The target is an Htaa domain-containing protein, and the sequence used here may be just one domain of it.

Target sequence: MQPATASSDPLPPLGLSWAIKRSFLDYIGSLPDGSVSATGGASISAASGFSFSFESSDYDAGRGTGVIRFRGDVRLAGHHGMLLVRLLNPWITFTSGSGVLSISTGDGPDRAAVGFLSPSTPRPVNGSLVWEHVGVVISPEGSELFDGQYAAGQPMDPLTIRITGQDQ

The starting design is a minibinder of 87 residues that folds into three helices and is rich in glutamate and lysine.

Starting design: MEEEFREAREKLKEISSVLDELVEKWESGELSPEEFEEKLEELLEELEELKDKSEKFFEDDEFKDKFLLEYMHIKYMIKGYKRKAKQ

Computed backbone of the complex, before any changes:
């Protein structure tokens, strides 16, 4: 039996990788005026959907607590701007192994909690911590972001997090 | 199960057909802007009620994805016309 090695599989990008909801992205792509943009530290990948760059972390792996901060501005739009979903500078806040995904509202320090993460423990890989395919359910505020399209508690696409270890 | 899924999606198509008829009447002058807006609001309420009643089938991912795409398109078409009617 061969041992599993991390070096034989590509690591996910540093940061947050999340497709949000692939069927929603497909719908946007089907619209004559549909648009998708990723700026300010975000990028688009066919394999992972969106990638938000890693900014900072105070995550404590021993306790499973802390805040991981990402940068990027992802916008999904259609119907002449009447449909607009914006994800700005997401953070993931872990408490007791539970995670909350939040975004900036753009007007100062306020944040909206848009999703709740399934319990997950990161895996150390070559100086990184990786959370792979973490389930996400949409929060009430997240449901409002999608104009009620997805009821609170509905599953969205899973997300992946990779951060570097901090120097001690 | 397939019959219930088909019936739900057929109701979406019926709502879409009613929207097309309302738009035609509005564009021809048969409906005033106020009458058109009232009828669009009634249609939007019907659409939302259909979505609520269909959520019991959303454990089936294929049905959910197809239903929600069609629902979303009709919803934003209605909202777009409501905006135009107020101009």
């Amino acid at each position: 039996m061969q041992p599993a090695t991390a070096s034989s599989d590509p690591l996910p990008p540093l940061g947050l990788s999340w497709a949000i909801k692939r069927s929603f992205l497909d719908y946007i792509g089907s619209l004559p005026d549909g648009s998708v943009s990723a700026t300010g530290g975000a990028s688009i990948s066919a394999a992972s959907g969106f990638s938000f760059s890693f900014e900072s972390s105070d995550y404590d792996a021993g306790r499973g607590t802390g805040v991981i901060r990402f940068r990027g501005d992802v916008r999904l739009a259609g119907h002449h701007g009447m449909l607009l979903v914006r994800l700005l500078n997401p953070w993931i806040t872990f408490t007791s192994g539970s995670g909350v995904l939040s975004i900036s509202t753009g007007d100062g320090p306020d944040r909206a909690a848009v999703g709740f993460l399934s319990p997950s423990t990161p895996r150390p890989v070559n100086g990184s911590l990786v959370w792979e395919h973490v389930g996400v359910v949409i929060s009430p505020e997240g449901s409002e972001l999608f104009d009620g399209q997805y009821a609170a508690g509905q599953p969205m696409d899973p997300l992946t997090i990779r951060i570097t270890g901090q120097d001690q | 199960m397939e019959e219930e899924f088909r019936e739900a999606r057929e109701k979406l198509k019926e709502i879409s057909s009613v929207l097309d008829e309302l738009v035609e009447k509005w564009e021809s002058g048969e409906l005033s802007p106020e009458e058109f807006e009232e009828k669009l609001e009634e249609l939007l309420e019907e659409l939302e009620e259909l979505k609520d009643k269909s959520e019991k089938f959303f454990e089936d991912d294929e049905f959910k994805d197809k239903f929600l795409l069609e629902y979303m398109h009709i919803k934003y078409m209605i909202k777009g016309y409501k905006r135009k009617a107020k101009q």

How this design sits on the target is an open question: the modelling does not settle on a placement, so no contact can be described with confidence. Each variant below is built on the best design so far and compared with it. Everything here, structures and outcomes alike, is computed; no binding has been measured.

## Variant 1: K64E + Y71Q + H73L

Against the target, the K64E + Y71Q + H73L variant is predicted to perform worse than the best design so far, which stays unchanged. All three positions are on the binder's helix 3. K64E reverses a charge, Y71Q trades an aromatic ring for a polar amide, and H73L replaces a polar ring with a greasy side chain. Neither design has a settled placement, so no contacts explain the drop, and the three swaps cannot be told apart.

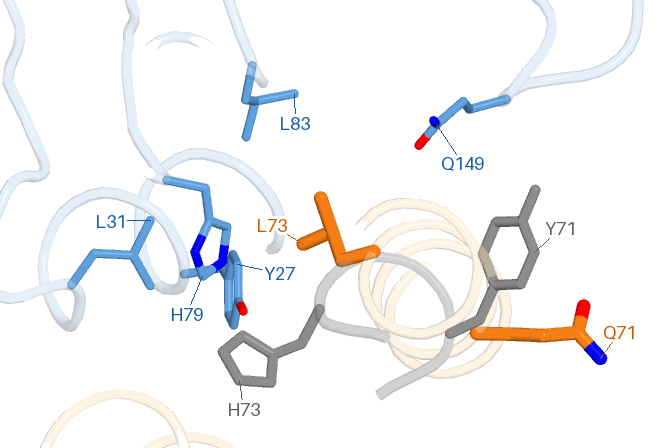
Close-up of H73L and Y71Q near target residues Y27, L31, H79, L83 and Q149, with the old side chains in gray, the new ones in orange and the target's residues in blue. Dashes in these pictures mark polar contacts in a single prediction; some don't hold up in repeat predictions, and the text doesn't count them.

## Variant 2: M72F

Binding to the target is what we examine for M72F, and the predicted result is a loss relative to the best design so far. M72 stays. This helix 3 swap exchanges a flexible, nonpolar side chain for a rigid aromatic one. Both are hydrophobic, so loss of greasiness is not the obvious culprit. Without a reliable placement before or after, the cause remains open.

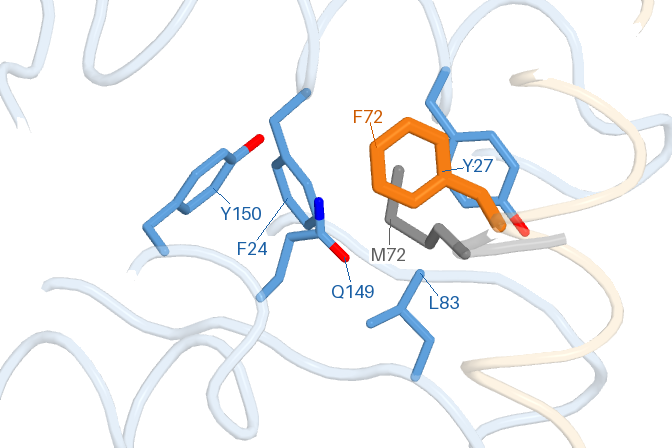
Close-up of M72F with target residues F24, Y27, L83, Q149 and Y150.

## Variant 3: K79N

The predicted outcome of K79N for engagement of the target is a loss, so K79 is kept. The swap, near the end of helix 3, removes a long, positively charged side chain and puts a short, neutral amide in its place. The missing charge may matter, but with neither pose settled, no contact confirms it.

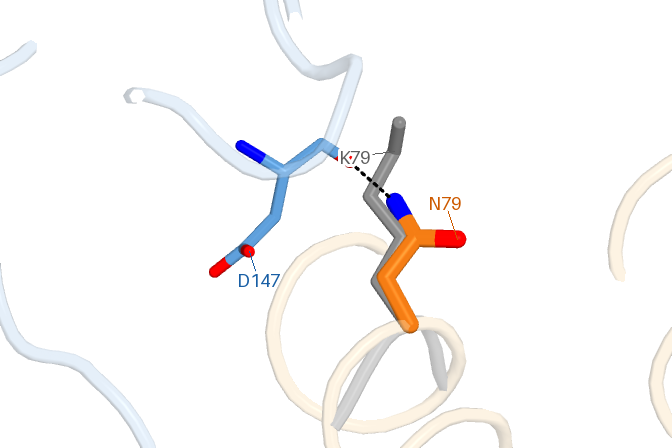
Close-up of K79N near target residue D147, with the old binder laid onto the new pose.

## Variant 4: K51E

Against the target, the K51E variant is predicted to perform worse than the best design so far, and K51 stays. This position is on helix 2, and the swap turns a positive charge into a negative one. A charge reversal can upset a favorable interaction, but here the placement is too uncertain to show which one, if any.

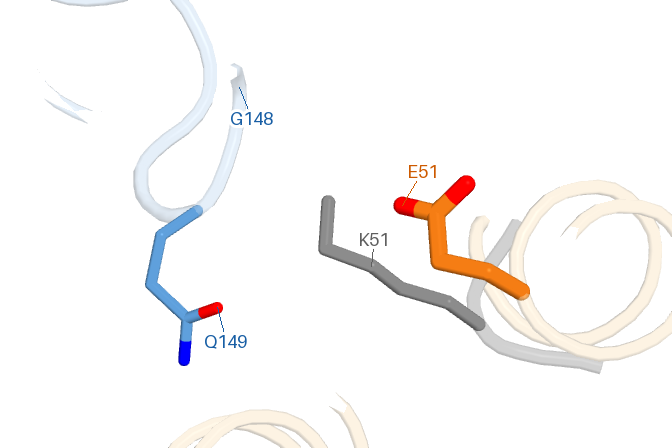
Close-up of K51E with target residues G148 and Q149.

## Variant 5: H73V

For H73V we again examine binding to the target, and the predicted result is a loss relative to the best design so far. H73 is retained. Valine is smaller than histidine and has no polar group in its side chain. This time position 73 is changed alone, so the loss belongs to this swap, though no dependable contacts show how it arises.

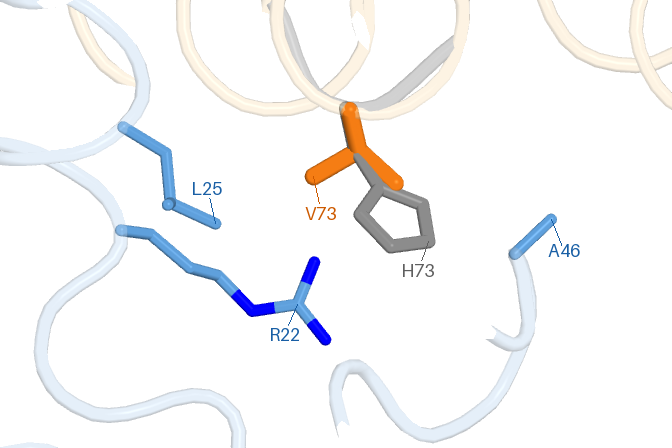
Close-up of H73V near target residues R22, L25 and A46, with the old binder laid onto the new pose.

## Variant 6: K51Q + L69W + Y76T

The predicted outcome of K51Q + L69W + Y76T for engagement of the target is a loss, and none of the three is carried forward. K51Q, on helix 2, removes a charge. On helix 3, L69W adds a bulky aromatic ring and Y76T takes one away, though threonine keeps a hydroxyl. The placement is unsettled on both sides, so the loss cannot be divided among the swaps.

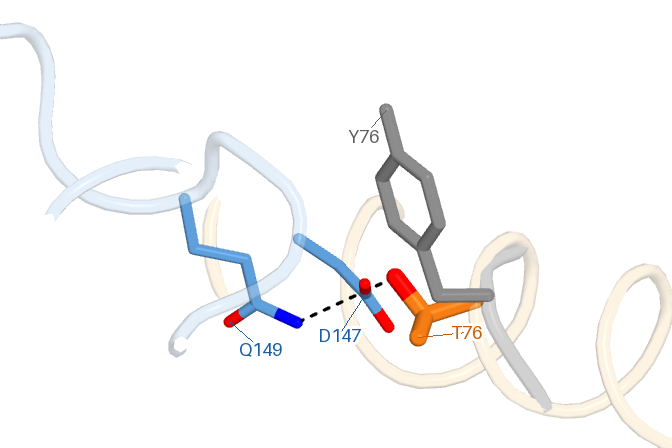
Close-up of Y76T near target residues D147 and Q149, with the old binder laid onto the new pose.

## Variant 7: L69F

Against the target, the L69F variant is predicted to perform far better than the best design so far, and it takes over that role. F69, on helix 3, now rests against the target's Y27 and S30, whereas L69 had no reliably placed contact. An aromatic ring is a natural neighbor for a tyrosine, which may be part of the gain. Tryptophan is aromatic too, but it was tried here only alongside other swaps, so it offers no clean comparison.

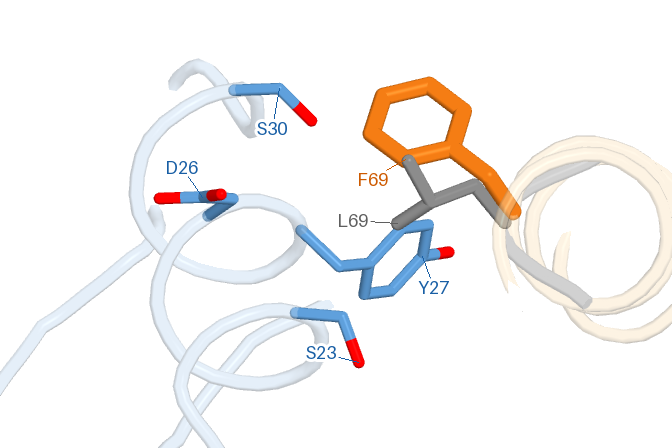
Close-up of L69F with target residues S23, D26, Y27 and S30.

## Variant 8: Y76F

Binding to the target is examined for Y76F, and the predicted result is a large loss relative to the best design so far, which keeps Y76. In that design, Y76 lies against the target's H79, M82, L83 and Q149 and hydrogen-bonds to D147 and Q149. Phenylalanine keeps the ring but lacks the hydroxyl, and the confident placement disappears. The likely reason is that the ring alone cannot replace those polar contacts.

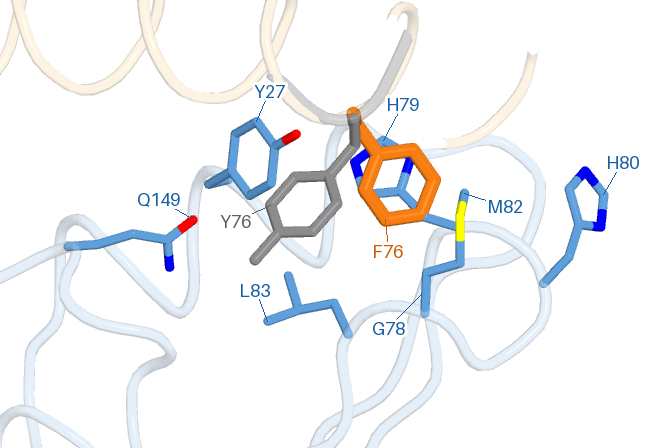
Close-up of Y76F near target residues Y27, G78, H79, H80, M82, L83 and Q149, with the variant laid onto the earlier design's pose.

## Variant 9: G80Y

The predicted outcome of G80Y for engagement of the target is a loss, and G80 remains. Glycine, late in helix 3, makes only slight contact with the target's M82. Tyrosine gains a neighbor in the target's H80, but contacts vanish elsewhere: the binder's D65 no longer touches or hydrogen-bonds to S23, and M72 loses its backbone hydrogen bond to Y27. The new contact probably does not repay those losses.

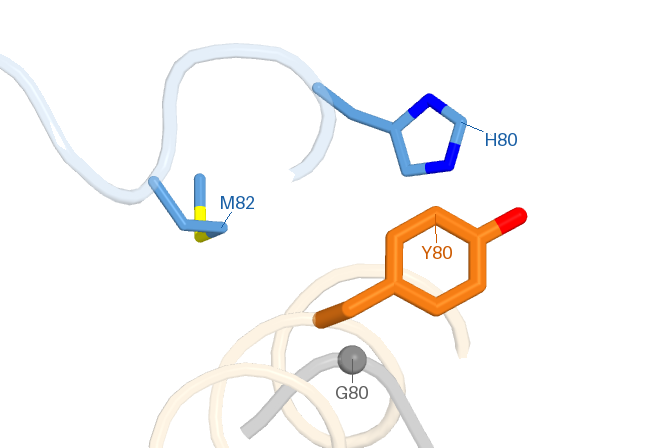
Close-up of G80Y with target residues H80 and M82.

## Variant 10: D65P

Against the target, the D65P variant is predicted to perform far worse than the best design so far, so D65 stays. D65, on helix 3, touches the target's S23 and hydrogen-bonds to it. Proline has no polar side chain to do the same, and it tends to disrupt helices. Either effect could contribute; the modelled placement is no longer confident.

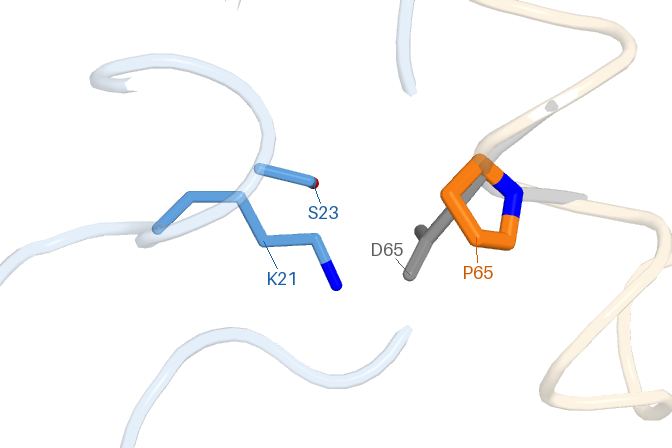
Close-up of D65P near target residues K21 and S23, with the variant laid onto the earlier design's pose.

## Variant 11: H73W

We examine binding to the target for H73W, and the predicted result is a large loss relative to the best design so far. H73 is kept. It sits against the target's Y27 and also makes a hydrogen bond to it through its own backbone. With tryptophan, no reliable placement remains. Since valine also did worse here, a mostly nonpolar side chain may simply suit this spot poorly.

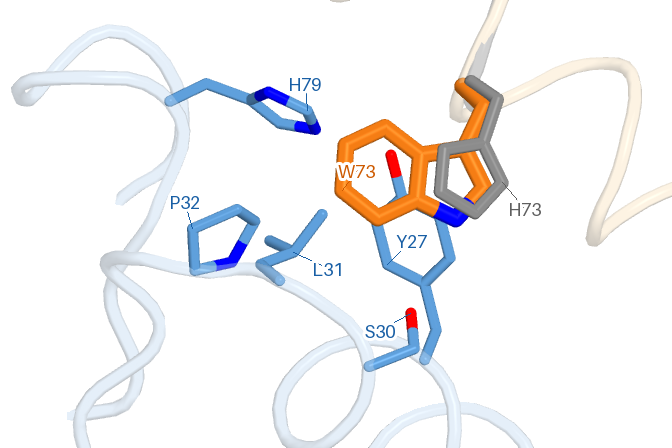
Close-up of H73W near target residues Y27, S30, L31, P32 and H79, with the variant laid onto the earlier design's pose.

## Variant 12: R83M

The predicted outcome of R83M for engagement of the target is essentially no change, and the best design so far keeps R83. Near the end of helix 3, arginine and methionine both lie against the target's M82. That shared contact suggests the positive charge adds little here, and that a long side chain able to reach M82 is enough.

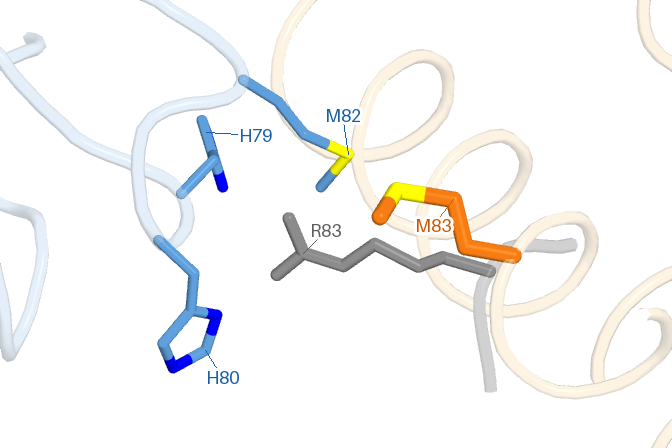
Close-up of R83M with target residues H79, H80 and M82.

## Variant 13: M72L + K75H + R83K

Against the target, the M72L + K75H + R83K variant is predicted to perform far worse than the best design so far, and all three swaps are dropped. Before the change, M72 nestles among the target's F24, Y27 and Q149 and makes a backbone hydrogen bond to Y27. K75 forms a salt bridge with D147 and hydrogen-bonds to its backbone, while R83 touches M82. Afterward, none of these contacts is reliably placed. Weakening the charge pairing at K75 is a plausible cause, but the three swaps cannot be separated.

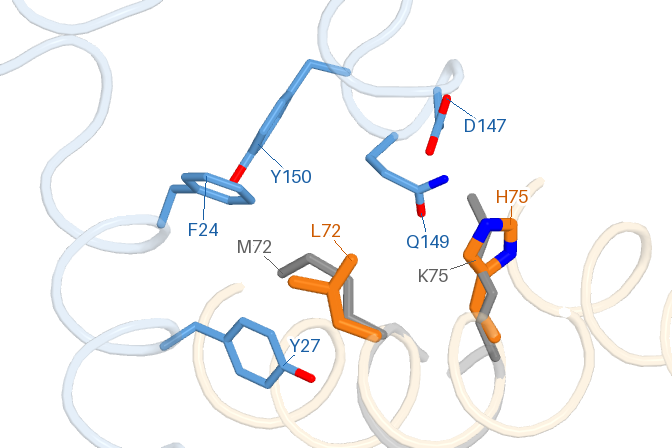
Close-up of M72L and K75H with target residues F24, Y27, D147, Q149 and Y150.

## Variant 14: Y76I

Binding to the target is examined for Y76I, and the predicted result is a large loss relative to the best design so far. Y76 remains. Isoleucine touches the target's Y27 and L83 but cannot make tyrosine's hydrogen bonds to D147 and Q149. The binder also shifts. H73 gains a hydrogen bond to Y27, K75 a contact with Q149 and M77 one with H79, while K51 loses its hold on G148 and Q149. As with phenylalanine, the missing hydroxyl is the likeliest reason.

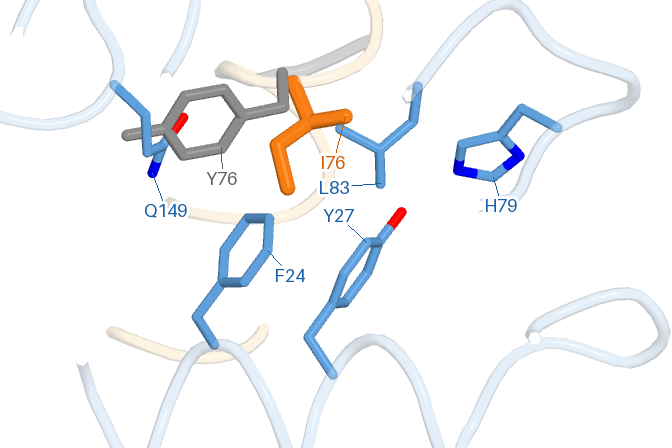
Close-up of Y76I near target residues F24, Y27, H79, L83 and Q149, with the old binder laid onto the new pose.

## Variant 15: K64Q

The predicted outcome of K64Q for engagement of the target is an improvement, and Q64 is carried forward. In the previous best design, K64 on helix 3 sits near the target's K21, two positive charges side by side. Glutamine is neutral and polar, and it hydrogen-bonds to both K21 and Q154. Relief of that repulsion, together with the new bonds, probably accounts for the gain.

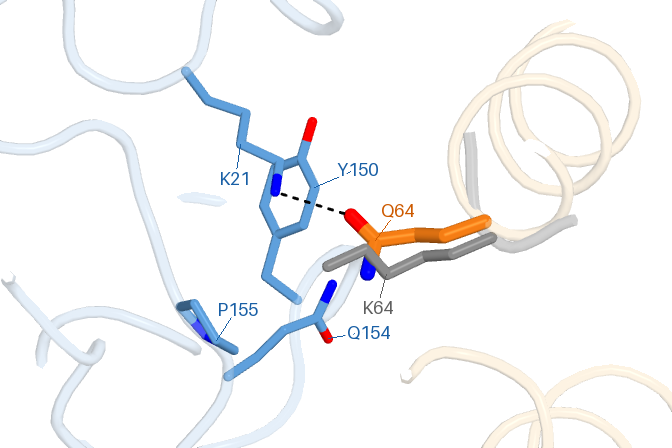
Close-up of K64Q with target residues K21, Y150, Q154 and P155.

## Variant 16: L68N

Against the target, the L68N variant is predicted to perform worse than the best design so far, so L68 stays. Leucine, on helix 3, lies against the target's Y150. Asparagine, shorter and polar, only grazes Y150 and Q149, and the binder's K75 loses a hydrogen bond to Q149. The spot beside Y150 appears to favor a greasy side chain.

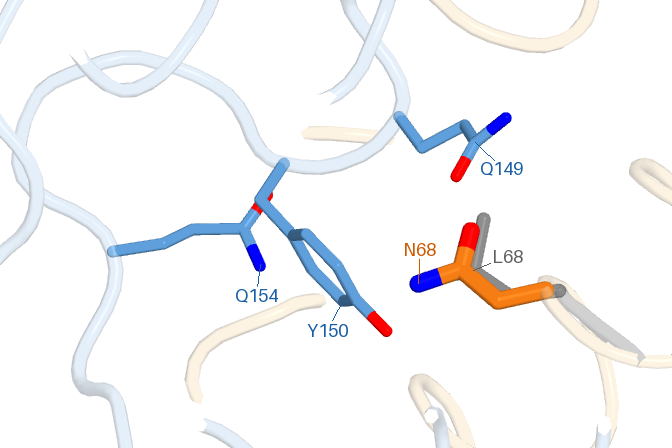
Close-up of L68N with target residues Q149, Y150 and Q154.

## Variant 17: R9L + L19V + H73D

Binding to the target is examined for R9L + L19V + H73D, and the predicted result is a gain over the best design so far. All three swaps are kept. Positions 9 and 19, on helix 1, have no lasting contact with the target before or after. On helix 3, D73 keeps the backbone hydrogen bond and the contact with the target's Y27, and its side chain adds a hydrogen bond of its own. Nearby, F69 gains S23 and D26 but loses S30, and D65 no longer lies against S23. The new bond at D73 may help, but the swaps were made together, so none can be given the credit.

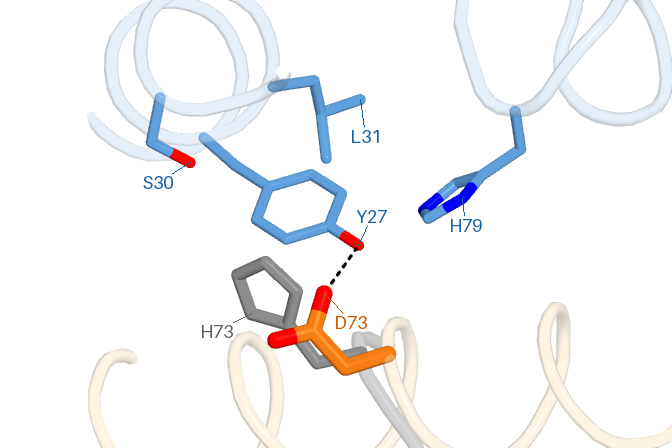
Close-up of H73D with target residues Y27, S30, L31 and H79.

## The final design

The overall best is this last variant, which carries R9L + L19V + K64Q + L69F + H73D. It is predicted to bind far better than the starting design, and its modelled placement is confident.

Final design: MEEEFREALEKLKEISSVVDELVEKWESGELSPEEFEEKLEELLEELEELKDKSEKFFEDDEFQDKFLFEYMDIKYMIKGYKRKAKQ

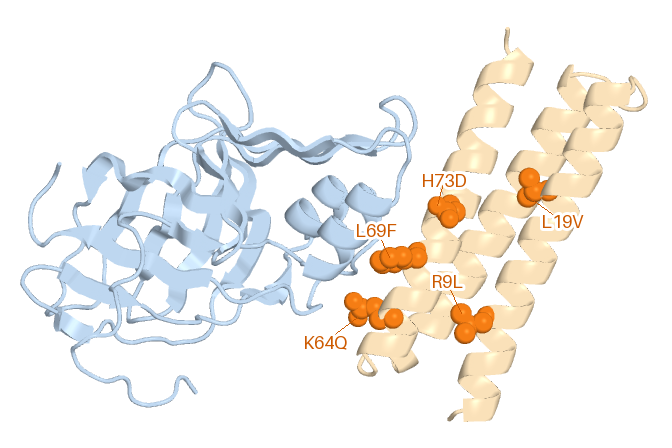
The whole final complex, with the target in pale blue, the binder in pale orange and the side chains that differ from the start shown as orange spheres.

## What this target wants from a binder

The predictions favor a binder that lays helix 3 across the target, with K51 on helix 2 adding support.

At the center is the target's Y27, met by F69, M72 and D73. Position 69 favors phenylalanine over leucine. Position 72 favors methionine: phenylalanine did worse, though before the placement was settled, and leucine failed only in company. Position 73 is best kept polar, since valine and tryptophan both lost; aspartate looks promising but was never tested alone.

Around the target's D147 and Q149, the predictions favor tyrosine at 76, with both its ring and its hydroxyl. Lysines at 75 and 79 suit the negative charge of D147; the evidence is firmer at 79, because 75 changed only alongside others. K51 hydrogen-bonds to the backbone of G148 and Q149, and reversing its charge did worse.

At the edges, position 64 favors neutral, polar glutamine beside K21, D65 pairs with S23, and L68 offers Y150 a greasy surface. Position 83 needs reach to M82 more than charge, as arginine and methionine came out level.

What to avoid, on these predictions, is a positive charge facing K21, proline at 65, a polar side chain at 68, tyrosine at 80, and any swap at 76 that gives up the hydroxyl.